Reading an Antibody Interface on the Flagellar Regulator FlaF

The target is FlaF, a flagellar biosynthesis regulator from Devosia, and the binder is an antibody Fv with a heavy chain (HC) and a light chain (LC). The surface it covers is largely nonpolar, with a few charges around it. Trp17 stands out in a loop that runs on through Pro18, Val19 and Ser20. Beside it lie Phe21 and Leu24 on a helix, then the stretch from Glu74 through Pro75, Thr76 and Ala77 to Pro78, Ala79 and Leu81. Arg14, Arg25 and Glu74 supply the charge. Every structure and every outcome below is computed, not measured, so real experiments could disagree.

Target sequence: MLLVKAAMGIQRVRDQWPVSFGELRVALTFNRKLWTVFMGSSVRDDNTLPAAVRQNVANLGIFILNETREILLEPTAPAKLDVLININRQLAAGLRGS

Starting binder, HC then LC: VH: EVQLVESGGGLVQPGGSLRLSCAASEFTFSDYFMSWVRQAPGKGLEWVSVILTSGSTYYADSVKGRFTISRDNSKNTLYLQMNSLRAEDTGVYYCARFDFYFIRYWGQGTLVTVSS VL: DIQMTQSPSSLSASVGDRVTITCQASQDIDTSLNWYQQKPGKAPKLLIFDASRLATGVPSRFSASGSGTDFTFTISSLQPEDIATYYCHQSHSRNITFGQGTRLEIK

Predicted structure:
């Protein structure tokens, strides 16, 4: 599943030494593109997910995009990657149980 | 502002041991990779060791097996245990915070002198 | 290990001069190179990360470029407060290394 694949890619960067900006950017860009698609899908009239789920996807997408932009402008804390990883894994788990 | 304050430097004989501490404040210590970098008198910078947020540790070949980096996140403190010290270990030891792959903040350093 | 060779080892320049320092890696490090300034008696300070990106709060007279093995650091108009030793730092391999430093003086 693409959400889990994106999370695993980010986790590989978090767990390696040294961290390269190129690898960080590739992993975050993959996740950003995925969430851009999810946000676009969450507002479509033909989306079959419940309205509350679609709103949550939109809100999480905004957070993901903002955090990704800040990390790519000037990286700070490696721990910020954990939040992105956890969001992806929680959403993937929720979609499997829906 | 971020503060990193090293302590524990001093004069020690070859083969001796010394433990350095770095007290960190004004940031969430557990969120960052922490490192030691040293500088021999009149010489350039040499990376010594890093400890990641996962707890994984890495060492320069010149200190591997003799030095141990550790952290206590509850006390916001970074440590370097230095054993089997040699004259070439002499220098100023800087505590350093990595923002991923570059060092954003440095302490003021603590001097270690290894001399008989 | 990746060796980092800086040139020159030292230089003197006048206020207002353009200063160029180079750093050469013994193997391809892509853009995994950072530049630090160390003023006398002080700890180092980050200026440039990822080969060319200016750290927050660093004056715009500082710039850098390069990729692969050849990297250049430039001060466009030297100021008196720029007296320092400058170090490049590769973050490509597990055993990260610094250049030997370039000591900059004002004539």
């Amino acid at each position: 599943m693409l959400l889990v694949k994106a999370a695993m890619g980010i986790q590989r960067v978090r767990d390696q030494w040294p961290v390269s900006f190129g690898e960080l950017r590739v992993a975050l860009t993959f996740n950003r593109k995925l969430w851009t698609v999810f946000m676009g899908s969450s507002v479509r009239d033909d989306n079959t997910l419940p309205a509350a789920v679609r709103q949550n996807v939109a809100n999480l997408g905004i957070f993901i995009l903002n955090e990704t932009r800040e990390i790519l402008l000037e990286p700070t804390a490696p721990a910020k990657l954990d939040v992105l990883i956890n969001i992806n894994r929680q959403l993937a788990a929720g979609l499997r149980g829906s | 502002e971020v503060q990193l304050v090293e302590s524990g430097g001093g004069l020690v004989q070859p083969g001796g041991s010394l433990r350095l501490s770095c007290a960190a404040s004004e940031f969430t210590f557990s969120d960052y990779f922490m490192s030691w970098v040293r500088q021999a008198p009149g010489k350039g910078l040499e990376w010594v060791s890093v400890i990641l947020t996962s707890g994984s540790t890495y060492y320069a070949d010149s200190v591997k097996g003799r030095f141990t980096i550790s952290r206590d996140n509850s006390k916001n403190t970074l440590y370097l245990q230095m054993n089997s010290l040699r004259a070439e270990d002499t220098g100023v030891y800087y505590c350093a915070r990595f923002d991923f792959y570059f060092i954003r903040y440095w302490g003021q350093g603590t001097l270690v002198t290894v001399s008989s | 290990d990746i060796q980092m060779t800086q040139s020159p080892s030292s230089l003197s320049a006048s206020v207002g001069d353009r200063v160029t320092i180079t750093c050469q890696a013994s193997q391809d490090i892509d853009t995994s190179l950072n530049w630090y300034q160390q003023k006398p008696g002080k700890a180092p300070k980050l200026l440039i990360f990822d080969a060319s990106r200016l750290a927050t709060g660093v004056p715009s007279r500082f710039s850098a470029s390069g990729s692969g093995t050849d990297f250049t650091f430039t001060i466009s108009s030297l100021q008196p407060e720029d007296i320092a030793t400058y170090y490049c730092h590769q973050s490509h391999s597990r055993n990260i290394t610094f250049g030997q430093g370039t000591r900059l003086e004002i004539k």

Binder residues carry the prefix HC or LC, and residues without one belong to the target. Numbering runs sequentially along each chain. In the starting model, Trp17 sits among HC Phe33, Trp47, Val50, Leu52, Tyr58 and Phe98 and LC Arg94 and Ile96. HC Phe100 and Tyr101 cover the nonpolar ground around Val19 and Pro75, while HC Arg104 forms a salt bridge with Glu74. This design is the first incumbent. Each mutant below is compared with the incumbent of its moment and replaces it only if predicted to bind better.

1. The first mutation is LC A55L, in CDR-L2. Ala55 lies at the edge of the interface and makes only slight contact with Glu74. The mutation is predicted to render the binder neither more nor less potent, to within a small margin, and the incumbent stays. Leu55 rests more fully against Glu74, but a nonpolar side chain probably gains little from a charged neighbor.

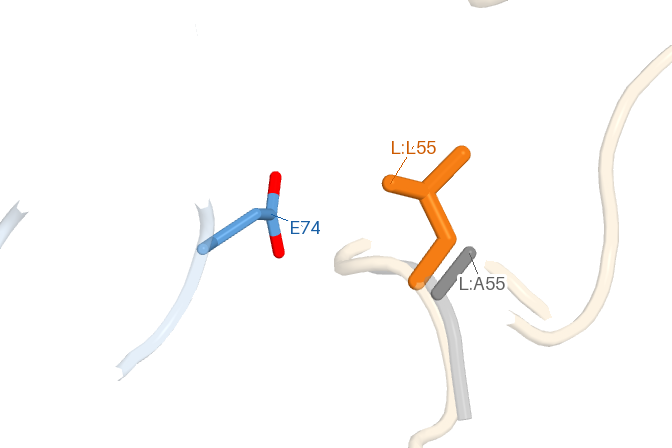
LC A55L, with the target's Glu74. In every panel, a dashed line is a polar contact in that particular model; a bond that most other predictions lack is treated as absent in the text.

2. The next mutation is HC L52E, in CDR-H2, where Leu52 lies against Trp17. Predicted binding after L52E is far weaker, and the incumbent stays. The model does not settle on a reliable placement for this mutant, so no new contacts can be read from it. A likely reason is that a negatively charged side chain is a poor substitute for a nonpolar one beside the Trp17 ring.

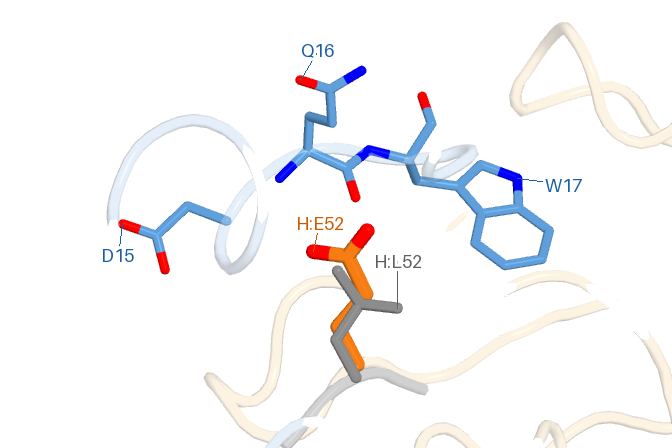
HC L52E, laid onto the pose of the earlier design, with the target's Asp15, Gln16 and Trp17.

3. HC F33L changes CDR-H1, where Phe33 touches Trp17, Val19 and Pro78. All told, the F33L mutant is predicted to bind the target more weakly, and the incumbent stays. Leu33 still reaches Trp17 and Pro78 but loses Val19, while HC Phe100 picks up Thr76. The smaller side chain, which has no aromatic ring, probably fills this site less well.

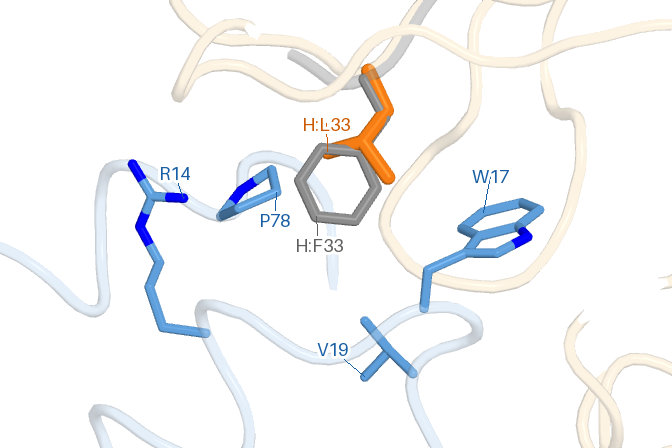
HC F33L, with the target's Arg14, Trp17, Val19 and Pro78.

4. LC R94H falls in CDR-L3. Arg94 hydrogen-bonds to Trp17 through its own backbone and also lays its side chain against that residue. The mutation is expected to render the binder about as potent as before, so the incumbent stays. His94 keeps the backbone hydrogen bond but loses the side-chain contact, and LC Ile96 gains Pro18. The bond that survives comes from the backbone, which may be why the exchange costs so little.

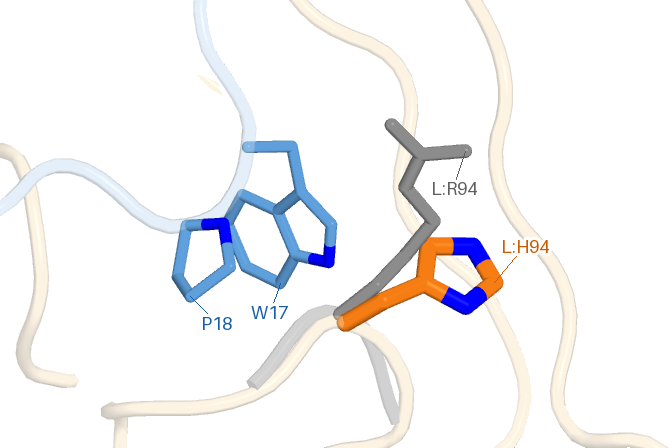
LC R94H, with the target's Trp17 and Pro18.

5. HC V50I adds bulk in CDR-H2, where Val50 is one of the residues touching Trp17. Predicted binding after V50I is about the same, and the incumbent stays. Ile50 holds the contact with Trp17, but neighboring HC Trp47 loses its own. The two changes may roughly cancel.

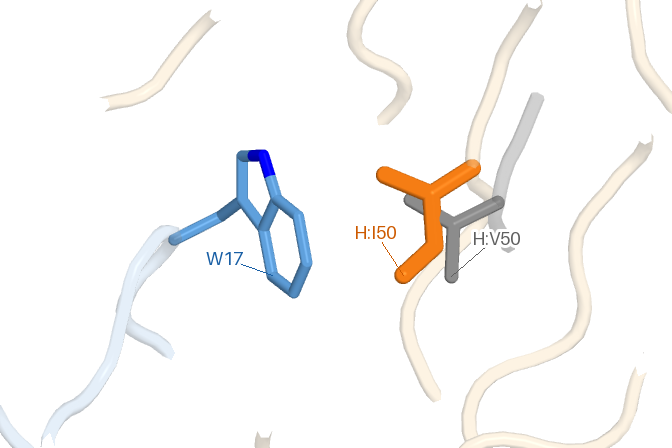
HC V50I, with the target's Trp17.

6. HC D31W is in CDR-H1. Asp31 pairs with Ala79 through a hydrogen bond between the two backbones and also rests against that residue. All told, the D31W mutant is predicted to bind the target about equally well, and the incumbent stays. Trp31 touches Ala77 as well as Ala79, but the backbone hydrogen bond is gone. The wider nonpolar contact possibly offsets that loss.

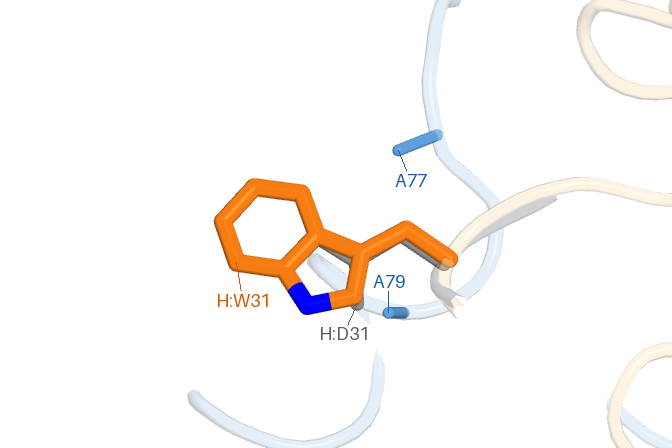
HC D31W, with the target's Ala77 and Ala79.

7. HC Y101H is in CDR-H3, where Tyr101 touches Val19, Phe21 and Pro75. The mutation is predicted to leave the binder's potency about where it was, and the incumbent stays. His101 keeps only Phe21, while LC Ile96 gains Pro18. The contacts do not make clear why losing Val19 and Pro75 costs so little.

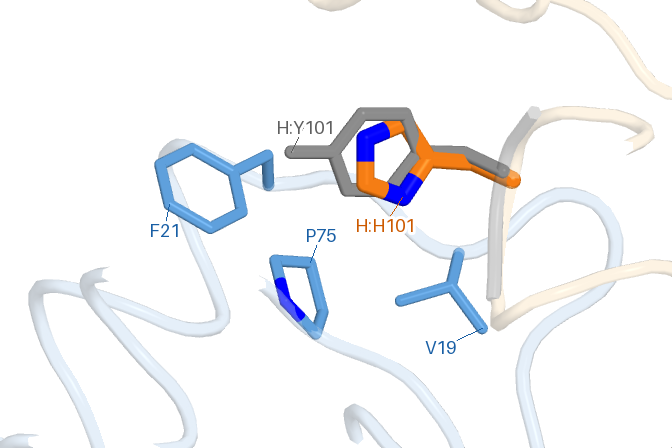
HC Y101H, with the target's Val19, Phe21 and Pro75.

8. HC F33Y returns to the CDR-H1 site where Phe33 touches Trp17, Val19 and Pro78. Predicted binding after F33Y is stronger, and this mutant becomes the incumbent. The Tyr33 side chain hydrogen-bonds to the backbone of Arg14 and keeps Val19 and Pro78, though it gives up Trp17. HC Tyr32 also gains Pro78. Tyr retains the aromatic ring and adds a polar hydroxyl, which probably suits a site that mixes nonpolar and polar features.

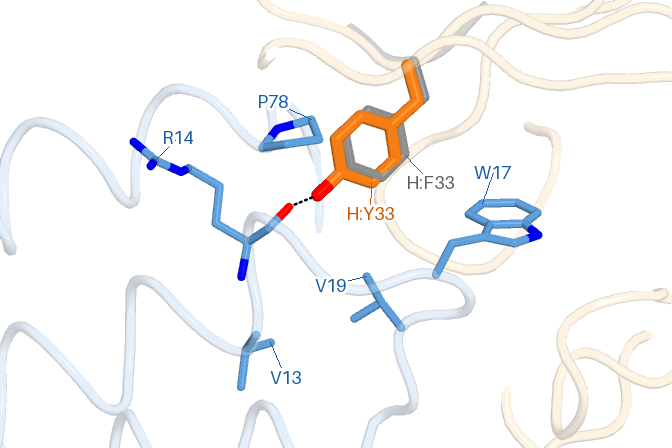
HC F33Y, with the target's Val13, Arg14, Trp17, Val19 and Pro78.

9. HC R104F is in CDR-H3. In the incumbent, Arg104 forms a salt bridge with Glu74 and hydrogen-bonds to the backbone of Pro75. All told, the R104F mutant is predicted to bind the target more weakly, and the incumbent stays. Phe104 finds no lasting contact. Elsewhere HC Thr53 gains a hydrogen bond to Arg14 and LC Asp50 a salt bridge with Arg25, while HC Asp31 loses its backbone bond to Ala79 and HC Tyr32 loses Pro78. Phe carries no charge to answer Glu74, which is the likeliest cost.

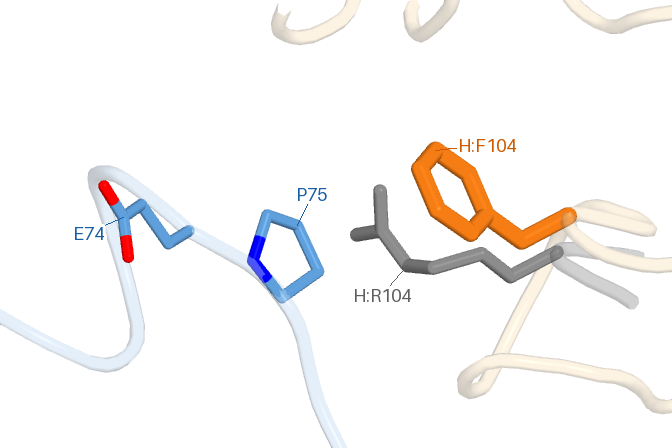
HC R104F, with the target's Glu74 and Pro75.

10. HC L52F + Y101E pairs a CDR-H2 mutation with one in CDR-H3. Leu52 touches Asp15 and Trp17, and Tyr101 touches Val19, Phe21 and Pro75. Together the mutations are predicted to render the binder far less potent, and the incumbent stays. Phe52 keeps Trp17 only. Glu101 trades Pro75 for Ser20 and hydrogen-bonds to the backbone of Phe21, while HC Asp31 loses its backbone bond to Ala79. A negative charge on mostly nonpolar ground is a plausible liability, but the pair does not show which mutation does the harm.

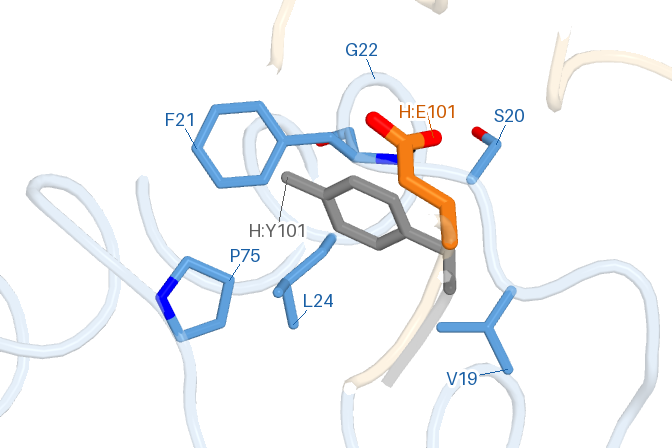
HC Y101E, from the mutant that also carries L52F, with the target's Val19, Ser20, Phe21, Gly22, Leu24 and Pro75.

11. HC Y101I alters the same CDR-H3 residue alone, starting again from Tyr101 against Val19, Phe21 and Pro75. Predicted binding after Y101I is stronger, and this mutant becomes the incumbent. Ile101 touches the same three residues. HC Thr53 now hydrogen-bonds to Arg14 and LC Asp50 forms a salt bridge with Arg25, although LC Arg53 sits near the like charge of Arg25 and some smaller contacts disappear. A fully nonpolar side chain probably fits these neighbors well.

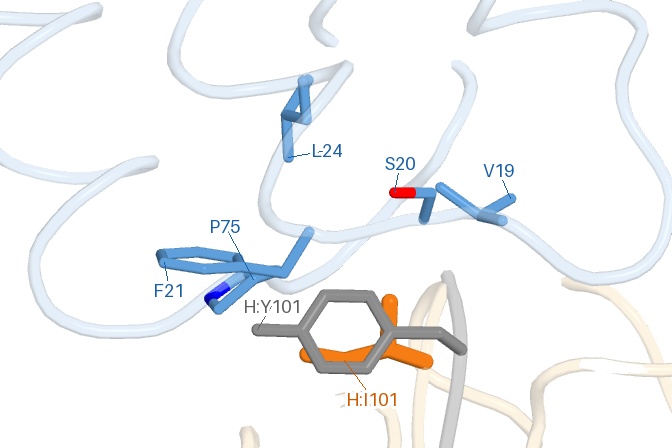
HC Y101I, with the target's Val19, Ser20, Phe21, Leu24 and Pro75.

12. HC L52F + I101L again combines CDR-H2 and CDR-H3. Leu52 touches Trp17, and Ile101 touches Val19, Phe21 and Pro75. All told, the double mutant is predicted to bind the target more weakly, and the incumbent stays. Phe52 adds Gln16 to Trp17, Leu101 keeps all three of its neighbors, and HC Tyr33 gains a hydrogen bond to Arg14. The listed contacts therefore do not explain the loss, and neither mutation can be singled out.

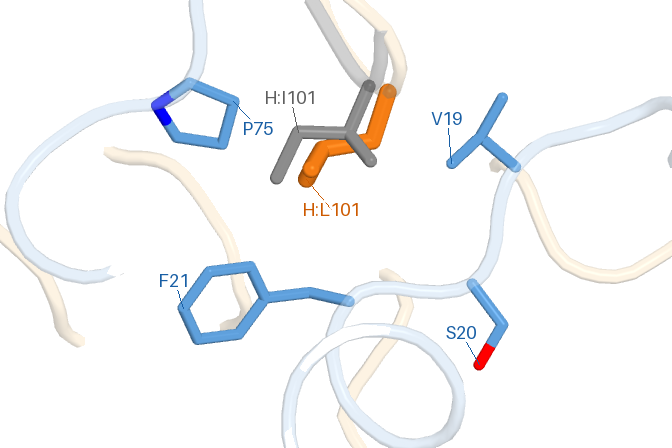
HC I101L, from the mutant that also carries L52F, with the target's Val19, Ser20, Phe21 and Pro75.

13. HC T53D + LC R94K spans CDR-H2 and CDR-L3. Thr53 hydrogen-bonds to Arg14, while Arg94 holds Trp17 by a backbone hydrogen bond and side-chain contact. The pair is predicted to render the binder more potent, and this mutant becomes the incumbent. Asp53 forms a salt bridge with Arg14, and Lys94 preserves both links to Trp17. HC Phe100 gains Leu24, while HC Tyr33 loses its bond to the backbone of Arg14. The opposite charges of Asp53 and Arg14 offer a likely reason, though the two mutations are not tested apart.

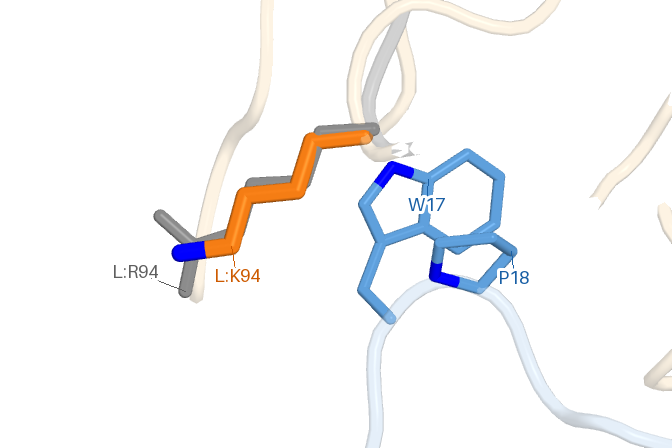
LC R94K, from the mutant that also carries HC T53D, with the target's Trp17 and Pro18.

14. LC D50Q is in CDR-L2, where Asp50 touches Phe21 and forms a salt bridge with Arg25. Predicted binding after D50Q is weaker, and the incumbent stays. Gln50 still touches Phe21 but loses the salt bridge. LC Arg53 gains hydrogen bonds to the backbone of Leu72 and Leu73, and LC Ile96 loses Pro18. Gln is polar but uncharged, so it probably cannot replace Asp opposite Arg25.

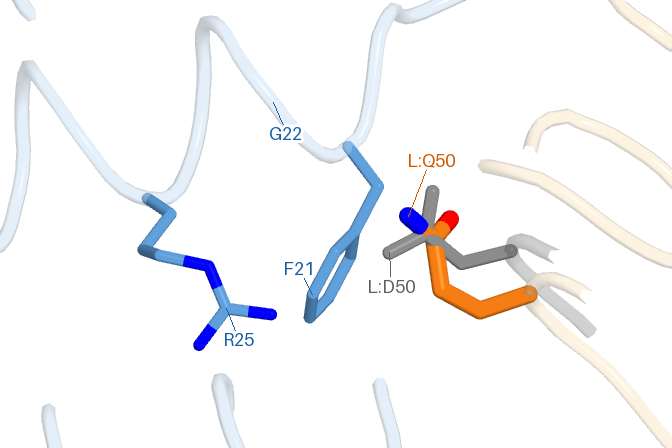
LC D50Q, with the target's Phe21, Gly22 and Arg25.

15. HC S54T is in CDR-H2, next to Asp53. Ser54 has no lasting contact with the target. All told, the S54T mutant is predicted to bind the target about as strongly as before, and the incumbent stays. Thr54 makes only a faint contact with Arg14, and so small a change in size probably matters little here.

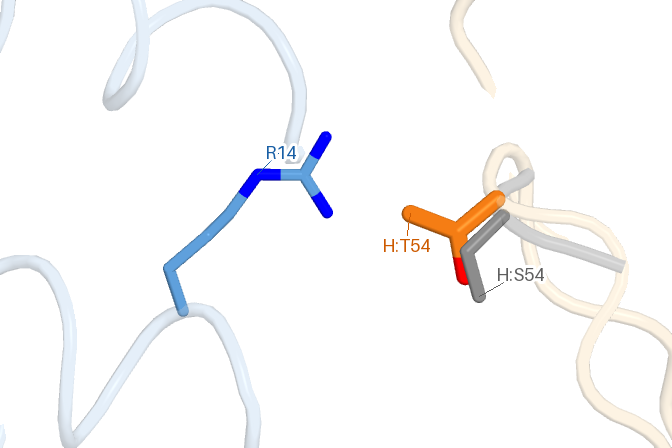
HC S54T, with the target's Arg14.

16. HC D99Y + LC S93H joins CDR-H3 to CDR-L3. Asp99 touches Thr76, and Ser93 lies only lightly against Pro18. Together the mutations are predicted to render the binder far less potent, and the incumbent stays. Tyr99 touches Pro75 as well as Thr76, His93 adds nothing, and HC Phe100 gains a backbone-to-backbone hydrogen bond with Thr76. Against this, HC Tyr32 loses Thr76, HC Phe102 loses Glu74 and LC Ile96 loses Pro18. These shifts hardly account for so large a drop, and the pair leaves its source open.

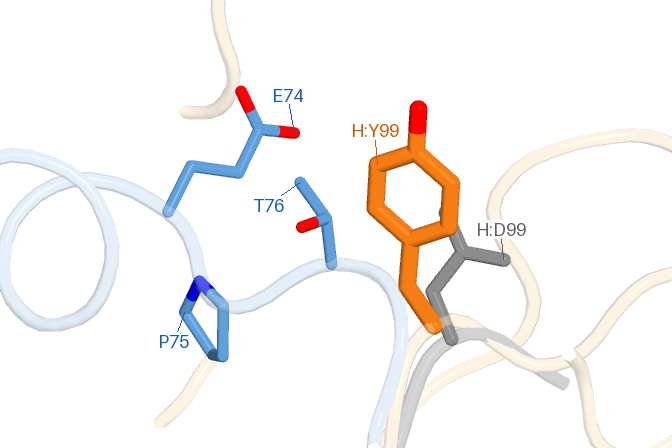
HC D99Y, from the mutant that also carries LC S93H, with the target's Glu74, Pro75 and Thr76.

The best design overall is the mutant from paragraph 13, which carries HC F33Y, T53D and Y101I with LC R94K. It is predicted to bind far more strongly than the starting design.

Final binder, HC then LC: VH: EVQLVESGGGLVQPGGSLRLSCAASEFTFSDYYMSWVRQAPGKGLEWVSVILDSGSTYYADSVKGRFTISRDNSKNTLYLQMNSLRAEDTGVYYCARFDFIFIRYWGQGTLVTVSS VL: DIQMTQSPSSLSASVGDRVTITCQASQDIDTSLNWYQQKPGKAPKLLIFDASRLATGVPSRFSASGSGTDFTFTISSLQPEDIATYYCHQSHSKNITFGQGTRLEIK

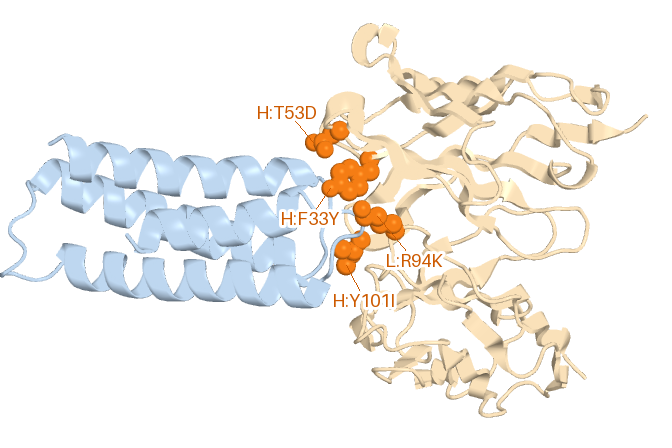
The whole final complex, with the target in pale blue, the binder in pale orange and the side chains that differ from the start as orange spheres.

What the predictions favor on this target is a nonpolar core ringed by well-matched charges. Around Trp17, HC Leu52 is best left alone: Glu is strongly disfavored there, and Phe appears only in pairs that lose. HC position 33 favors an aromatic side chain, Tyr above Phe and both above Leu. At HC position 101, against Val19, Phe21 and Pro75, Ile is favored over Tyr, and His does about as well as Tyr. Glu and Leu fare badly there, but only alongside L52F, so their own share is uncertain.

At the rim, charge should answer charge. HC Arg104 suits Glu74 and LC Asp50 suits Arg25, and an uncharged replacement at either position is predicted to weaken binding. An acidic residue at HC 53 looks promising opposite Arg14, though its benefit is not separated from that of LC R94K. LC position 94 seems tolerant, since its backbone hydrogen bond to Trp17 persists with Arg, His or Lys. Mutations at HC 31, 50 and 54 and at LC 55 change little in the predictions. The main things to avoid are a negative charge against Trp17, the loss of a charged partner at the rim and, more tentatively, the combined change at HC 99 and LC 93.